Substitutions in a nanobody against SH3 domain-binding glutamic acid-rich-like protein

The target is SH3 domain-binding glutamic acid-rich-like protein: MVIKVYIASSTGYIAIKKHQQAVVSFLEANRISFQEVDITMLEEQRQWMYRNIPKDKQPEKGNPPPPQIFNDDHYCGDYEDFFQSKEDNTVFAFLGLSERF

The starting binder is a nanobody, numbered sequentially along its chain: QVQLVESGGGLVQAGGSLRLSCAASRYIPGIYRMAWFRRAPGKEREFVAAINWDSGITYYADSVKGRFTISRDHAKNTVSLQMNSLRPEDTAVYYCAIETSEIIRGTRVKDFYWGQGTRVTVSA

Computed backbone of the complex, before any changes:
Amino acid sequence: MVIKVYIASSTGYIAIKKHQQAVVSFLEANRISFQEVDITMLEEQRQWMYRNIPKDKQPEKGNPPPPQIFNDDHYCGDYEDFFQSKEDNTVFAFLGLSERF
Amino acid sequence: QVQLVESGGGLVQAGGSLRLSCAASRYIPGIYRMAWFRRAPGKEREFVAAINWDSGITYYADSVKGRFTISRDHAKNTVSLQMNSLRPEDTAVYYCAIETSEIIRGTRVKDFYWGQGTRVTVSA
Repeated sequence: MVIKVYIASSTGYIAIKKHQQAVVSFLEANRISFQEVDITMLEEQRQWMYRNIPKDKQPEKGNPPPPQIFNDDHYCGDYEDFFQSKEDNTVFAFLGLSERF
Repeated sequence: QVQLVESGGGLVQAGGSLRLSCAASRYIPGIYRMAWFRRAPGKEREFVAAINWDSGITYYADSVKGRFTISRDHAKNTVSLQMNSLRPEDTAVYYCAIETSEIIRGTRVKDFYWGQGTRVTVSA
């Protein structure tokens, strides 16, 4: 199982930067192993991400914004889904992980 | 697979000292930070001390500052925790943790390794 967080390192949008930091900081604080995949630099990874986000989670216009969270090939969600899982105290289930250590 | 092995735990009287040590079973590339955590009976795991692998900058929980000293040995890839002036409230299972960070083909890979823990009991 590998948690992957797709991020854009050169985004000009402060909200996206904050959302990315919130996800990454949470994983670090809970000592959850992960990969930070920079879609700015990794064209093939960016295209894989777009193909593997469920269609009902894709925006009507444009591309789904980072961060996007996967566990292996399983889509977990975007920042709003992550935030809601923390509010509901279901974040480990959201990530597809066992209860924390 | 990598295993972290703690040693040095045991029973000691209040005011005494113990030195914990932690070693990995094999080479771990990309070590960024090594740390100690502890879990007292009935409580959640809490941070004790950490050391940045390259810079040597240390961090301590307020409850242990001035009494505990974390150190690392680059040649042996080990981290140690010198615990002085021990108190009964220091009684816990102590866990070694290693945080790694590597960039592999443009992806930052962060891993966290945990030991099985070593018990420290401080009697009044």

All structures and outcomes here come from computation, and none has been measured by experiment.

The first trial makes V109Y/F112V in the binder's CDR3 loop. V109 rests against target Q35, while F112 lies against target R31, I32 and S33 and has a backbone hydrogen bond to S33. Is the predicted effect on affinity positive, negative, or null?

Negative, so the starting design stays. The variant cannot be placed reliably on the target. Valine may be too small to replace the phenylalanine ring, or tyrosine too large for position 109.

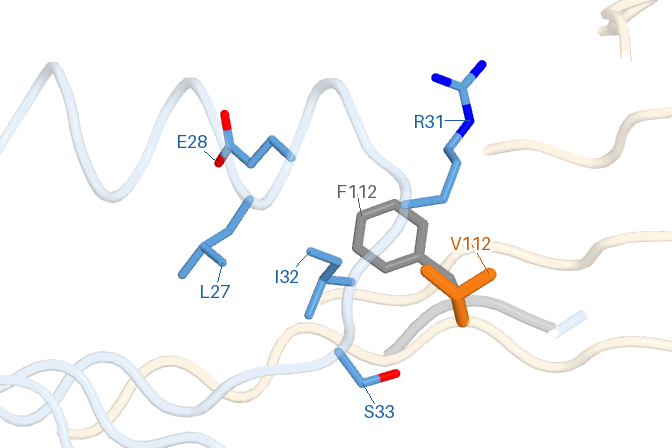
F112V beside target R31, I32 and S33, with the old side chain gray, the new one orange and target residues blue. Dashes in these pictures mark polar contacts in a single prediction; the description keeps to bonds found in a majority of the models.

Binder T107, also in CDR3, touches Q35 and V37 on a target strand. True or false: the T107V variant is predicted to bind less tightly than the starting design.

False; it is predicted to bind more tightly, and T107V is carried forward. Valine touches the same residues. It replaces threonine's hydroxyl with a methyl group, which probably suits the nonpolar side chain of target V37.

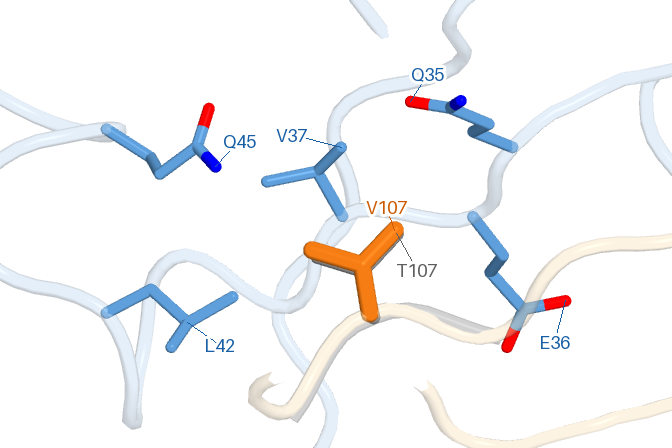
T107V beside target Q35, V37 and L42.

Binder E99 sits near the like-charged target E28. Binder R108 and K110 form backbone hydrogen bonds with target E36 and F34, respectively, and K110 makes a salt bridge with E28. Should we expect E99S/R108K/K110R to leave binding intact, or change it?

Change it, much for the worse in the prediction, and the set is dropped. No dependable bound structure emerges. Positions 108 and 110 stay positive, so side-chain shape may matter, although E99S could also be responsible.

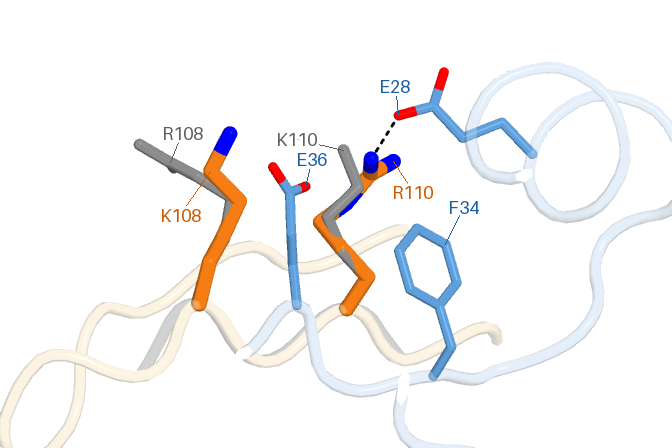
R108K/K110R with target E28, F34 and E36.

Besides its salt bridge and backbone bond, binder K110 packs against target E28 and F34. Does K110R alone improve, impair, or maintain predicted binding?

It likely impairs it, and lysine stays. Arginine keeps the contacts with F34 and forms salt bridges with target E28 and E36, but no longer packs against E28. The fit of lysine seems to be worth more than an added charge pair.

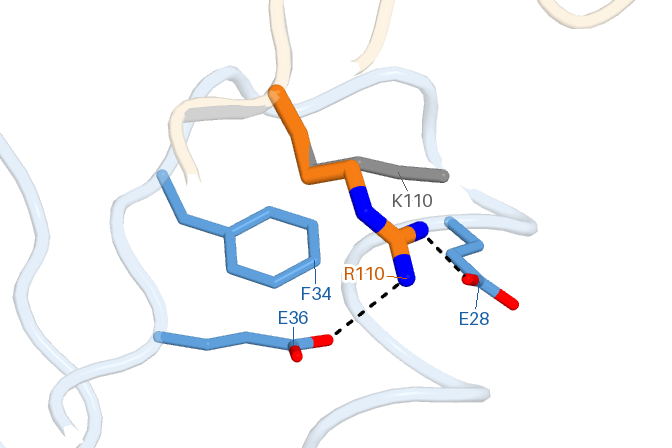
K110R with target E28, F34 and E36.

Binder R33, in CDR1, lies near the similarly positive target R31, and binder V109 touches target Q35. Is the computed effect of R33W/V109E on affinity positive, negative, or null?

Strongly negative, and neither is kept. The model finds no convincing placement. Any relief from charge repulsion may be outweighed by tryptophan's bulk, or by bringing glutamate to a target strand that already carries E36 and D38.

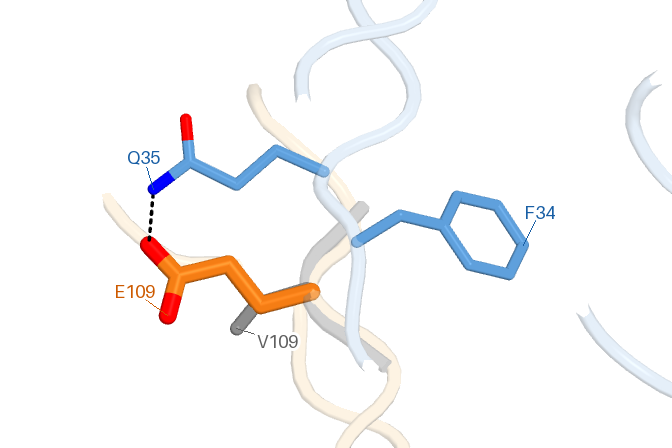
V109E beside target F34 and Q35.

The next trial is E99D/V107M/V109T. Binder E99 is near target E28, V107 touches target Q35 and V37, and V109 also touches Q35. True or false: this variant is predicted to bind less tightly than the best design so far.

False; modelled binding is tighter, and all three substitutions are carried forward. D99 forms a salt bridge with target R31, T109 hydrogen-bonds to Q35, and M107 keeps valine's partners. Binder Y113 gains a backbone hydrogen bond to R31, while binder R108 stops packing against target E36. The new polar pairings plausibly explain the gain, but no substitution can be credited alone.

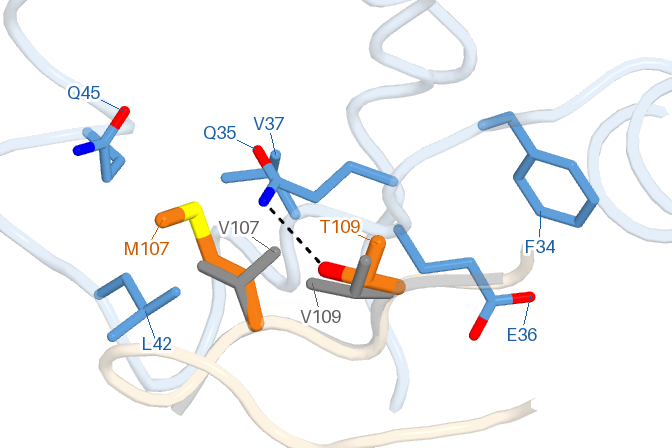
V107M/V109T along target F34, Q35, E36 and V37.

Binder F112 now nestles among target E28, R31, I32, S33 and F34. Should we expect F112D to leave binding intact, or change it?

Change it, with a large predicted loss, so phenylalanine stays. The variant has no reliable binding position. Aspartate probably fails both by removing the ring's broad packing surface and by putting a negative charge near E28.

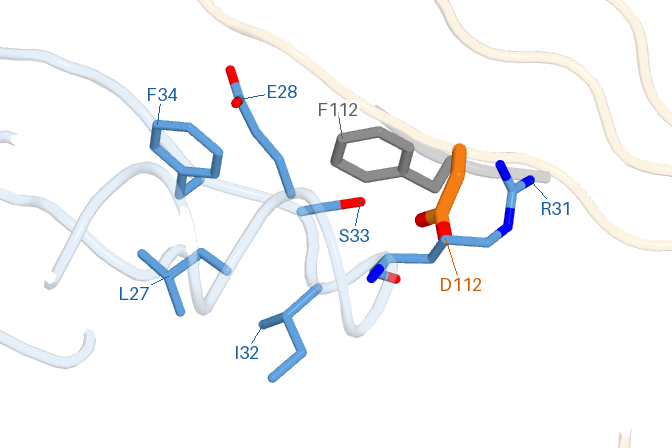
F112D laid onto the earlier design's pose, near target E28, R31 and I32.

Binder D99 pairs with target R31, M107 touches target Q35 and V37, and D111 hydrogen-bonds to target S33. Would you estimate that D99L/M107I/D111Y improves, impairs, or maintains binding?

It is predicted to impair it severely, and is discarded. The complex is too uncertain to show new contacts. Leucine cannot make the salt bridge and tyrosine is unlikely to reproduce aspartate's short hydrogen-bonding reach, though the share of each substitution is unknown.

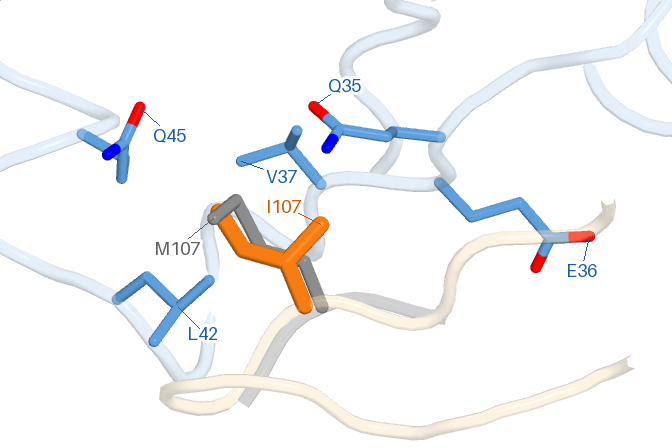
M107I beside target Q35, V37 and L42.

Binder R108 meets target E36 through a hydrogen bond between their backbones. Is the predicted effect of R108Q on affinity positive, negative, or null?

Negative by a wide margin, and arginine stays. No trustworthy arrangement is found. Glutamine could make the same backbone bond, so that contact does not explain the result. Arginine's charge may help attract the acidic target strand.

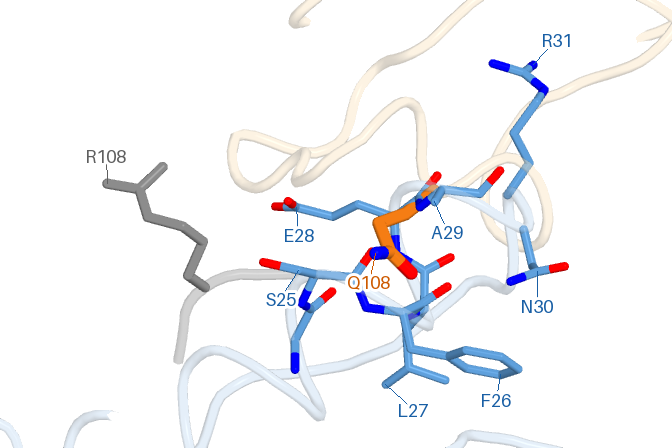
R108Q laid onto the earlier design's pose, with target V24 through R31.

Binder I103, in CDR3, has no steady contact with the target, while M107 lies against target Q35 and V37. True or false: the I103Y/M107V variant is expected to bind less tightly than the best design so far.

False; it is expected to bind more tightly, and both substitutions are kept. Y103 just grazes target M41, V107 rests on Q35, and binder G106 gains a hydrogen bond between its backbone and that of target D38. The loop may settle better along the target strand, through either substitution or both.

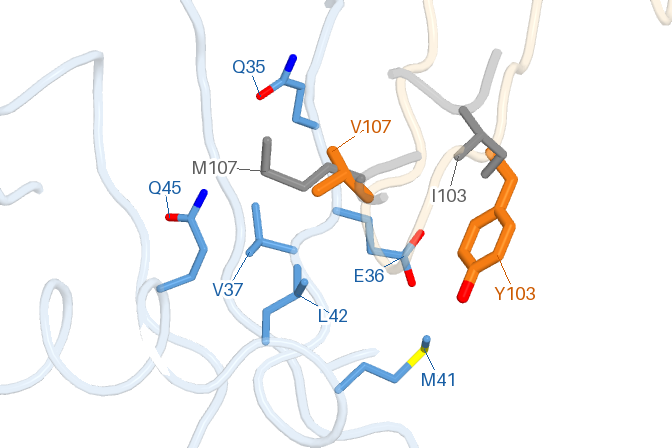
I103Y/M107V with target Q35, V37 and M41.

Binder D111 hydrogen-bonds to target S33, and its neighbor F112 covers target E28, R31, I32 and S33. Should we expect D111Y/F112N to leave binding intact, or change it?

Change it, sharply for the worse in the model, and the pair is rejected. Its placement on the target is unresolved. An aromatic ring at 111 apparently cannot make up for the one removed from 112, and may do harm itself.

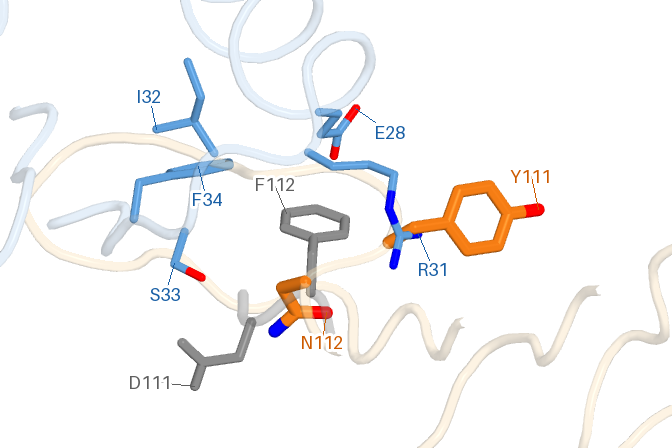
D111Y/F112N laid onto the earlier design's pose, near target R31, I32 and S33.

Binder R108 still pairs its backbone with that of target E36. Does R108A improve, impair, or maintain modelled binding?

It likely impairs it greatly, so R108 remains. As with glutamine, no credible complex results. Both a polar and a small neutral replacement fare badly, suggesting that arginine's charge or length contributes something beyond the backbone bond.

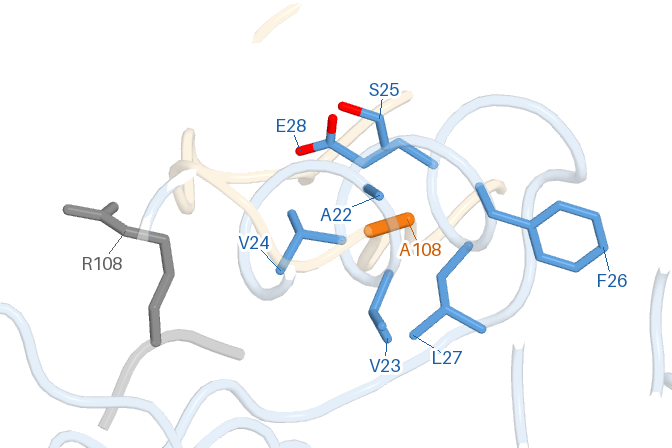
R108A laid onto the earlier design's pose, with target A22 through E28.

Binder Y103 lightly brushes target M41, and binder Y113 has a backbone hydrogen bond to target R31. Is the computed effect of Y103H/Y113P on affinity positive, negative, or null?

Heavily negative, and neither is adopted. The model cannot settle on a bound structure. Proline is the likelier cause, since it restricts the backbone and lacks an amide hydrogen, but a cost from histidine cannot be excluded.

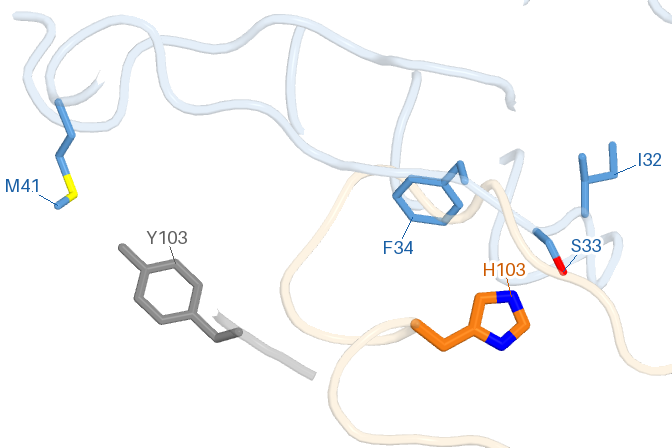
Y103H laid onto the earlier design's pose, with target I32, S33, F34 and M41.

Binder F112 packs into the patch around target R31 and I32, while the backbone of Y113 bonds to R31. True or false: the F112N/Y113F variant is predicted to bind less tightly than the best design so far.

True, far less tightly in the prediction, and it is set aside. Its contacts cannot be read with confidence. Losing the ring at 112 fits the earlier results there, although the hydroxyl of Y113 might matter too.

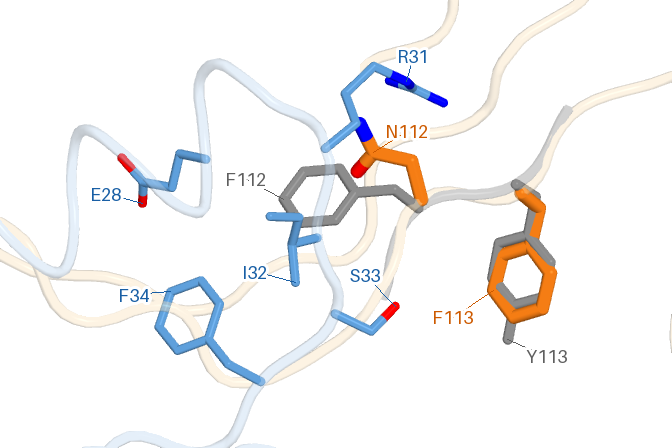
F112N/Y113F laid onto the earlier design's pose, near target E28, R31 and I32.

Binder R108, T109 and K110 run alongside target E36, Q35 and F34, respectively, with K110 also reaching target E28. Should we expect R108Q/T109K/K110R to leave binding intact, or change it?

Change it; predicted binding is much worse, and nothing is kept. No reliable placement appears. R108Q and K110R each hurt alone, and lysine at 109, which restores the net charge but removes the hydroxyl, does not rescue them.

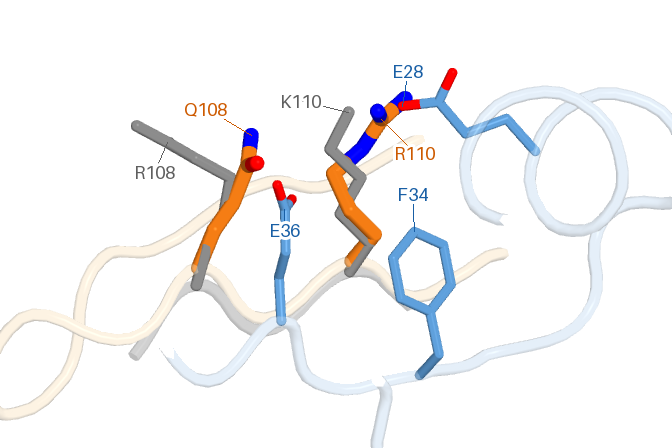
R108Q/K110R laid onto the earlier design's pose, with target E28, F34 and E36.

Binder G106 pairs its backbone with that of target D38, and T109 both touches and hydrogen-bonds to target Q35. Would you estimate that G106D/T109N improves, impairs, or maintains binding?

It is expected to impair it badly, and both are dropped. The bound arrangement is uncertain. Aspartate may repel D38 or resist a backbone shape that glycine allows, and asparagine lacks threonine's strand-favoring branched shape.

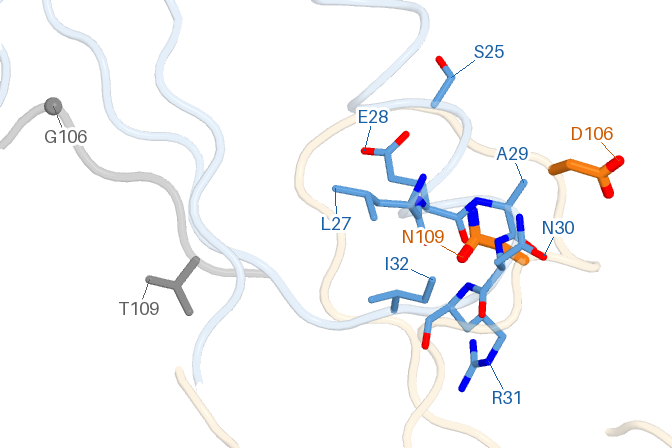
G106D/T109N laid onto the earlier design's pose, with target E28, R31 and I32.

Binder Y113 contacts target R31 through its backbone. Is the predicted effect of Y113V on affinity positive, negative, or null?

Very negative, so tyrosine stays. The binder shifts on the target, and V113 makes no steady contact. Binder T109 and D111 lose their hydrogen bonds to target Q35 and S33, and F112 leaves target E28. The tyrosine side chain probably helps hold the loop in position.

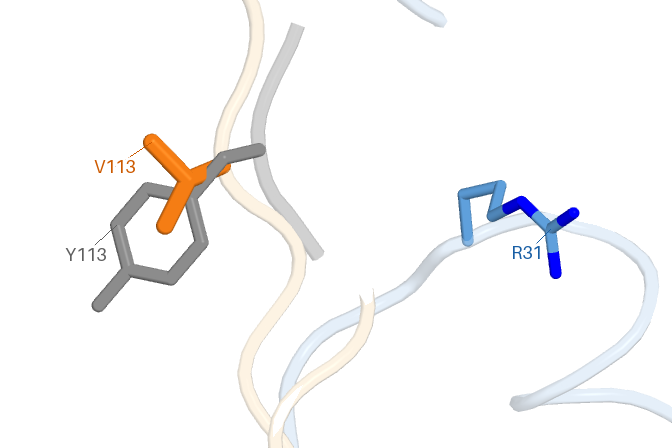
Y113V with target R31.

Binder R105 only skims target M41 and L42, while F112 sits against target E28, R31, I32 and S33. True or false: the R105K/F112R variant is predicted to bind less tightly than the best design so far.

True; computed binding is far weaker, and the pair is discarded. The model offers no firm placement. Arginine at 112 would put a positive charge beside R31 in place of a nonpolar ring, a plausible cause, though R105K is not tested separately.

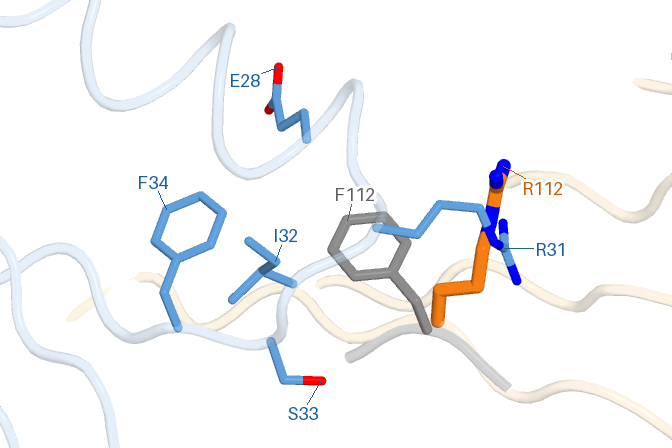
F112R laid onto the earlier design's pose, near target E28, R31 and I32.

Binder R108 and Y113 make backbone hydrogen bonds to target E36 and R31, and T109 bonds to target Q35. Should we expect R108Y/T109N/Y113W to leave binding intact, or change it?

Change it, with a steep predicted decline, and the best design so far stands. No dependable complex is found. Removing R108 may be enough to explain this, but the other substitutions could add to the loss.

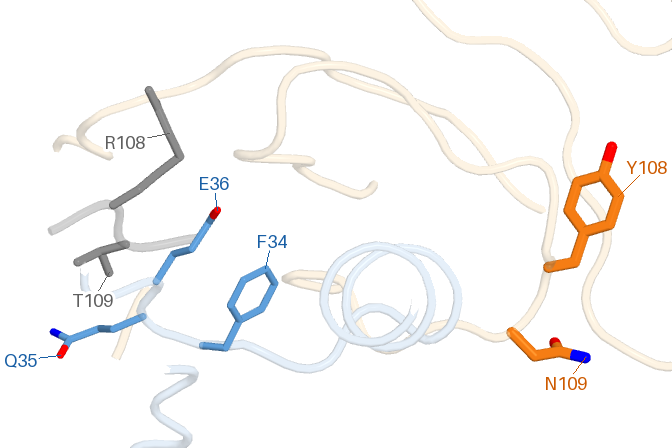
R108Y/T109N laid onto the earlier design's pose, with target F34, Q35 and E36.

The best design overall carries E99D/I103Y/T107V/V109T and is predicted to bind far better than the start, with a confidently modelled interface. Its sequence is: QVQLVESGGGLVQAGGSLRLSCAASRYIPGIYRMAWFRRAPGKEREFVAAINWDSGITYYADSVKGRFTISRDHAKNTVSLQMNSLRPEDTAVYYCAIDTSEYIRGVRTKDFYWGQGTRVTVSA

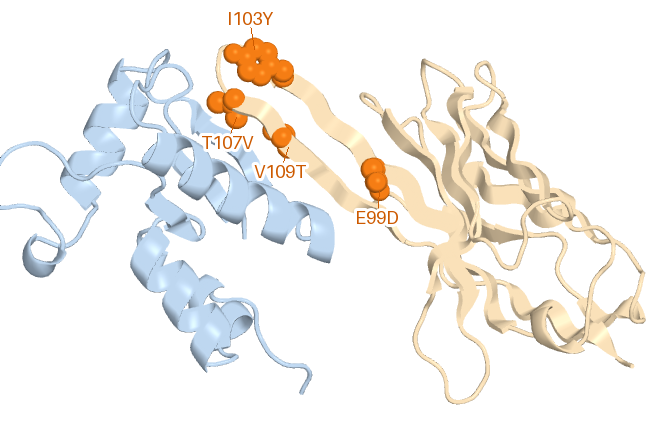
The whole final complex, with the target pale blue, the binder pale orange and side chains that differ from the start as orange spheres.

The predictions favor a CDR3 that lies along the target's strand, with the backbones of binder G106, R108 and K110 bonded to those of target D38, E36 and F34. Between them, they favor a nonpolar side chain such as valine at 107, against target Q35. Lysine suits position 110, where it both packs against and pairs with target E28. Binder D111 hydrogen-bonds to target S33, the F112 ring covers the patch around target R31 and I32, and framework W114 also rests on R31.

Aspartate at binder position 99, pairing with target R31, threonine at 109, bonding to target Q35, and tyrosine at 103 all belong to favored combinations, though none is tested alone. Arginine at 108 and tyrosine at 113 are preferred even though their visible contacts use the backbone, so such a contact does not make a side chain expendable. The predictions argue against small, polar or charged replacements for F112, neutral residues at 108, arginine at 110 and valine at 113, and more tentatively against adding acidic residues beside the target's acidic strand.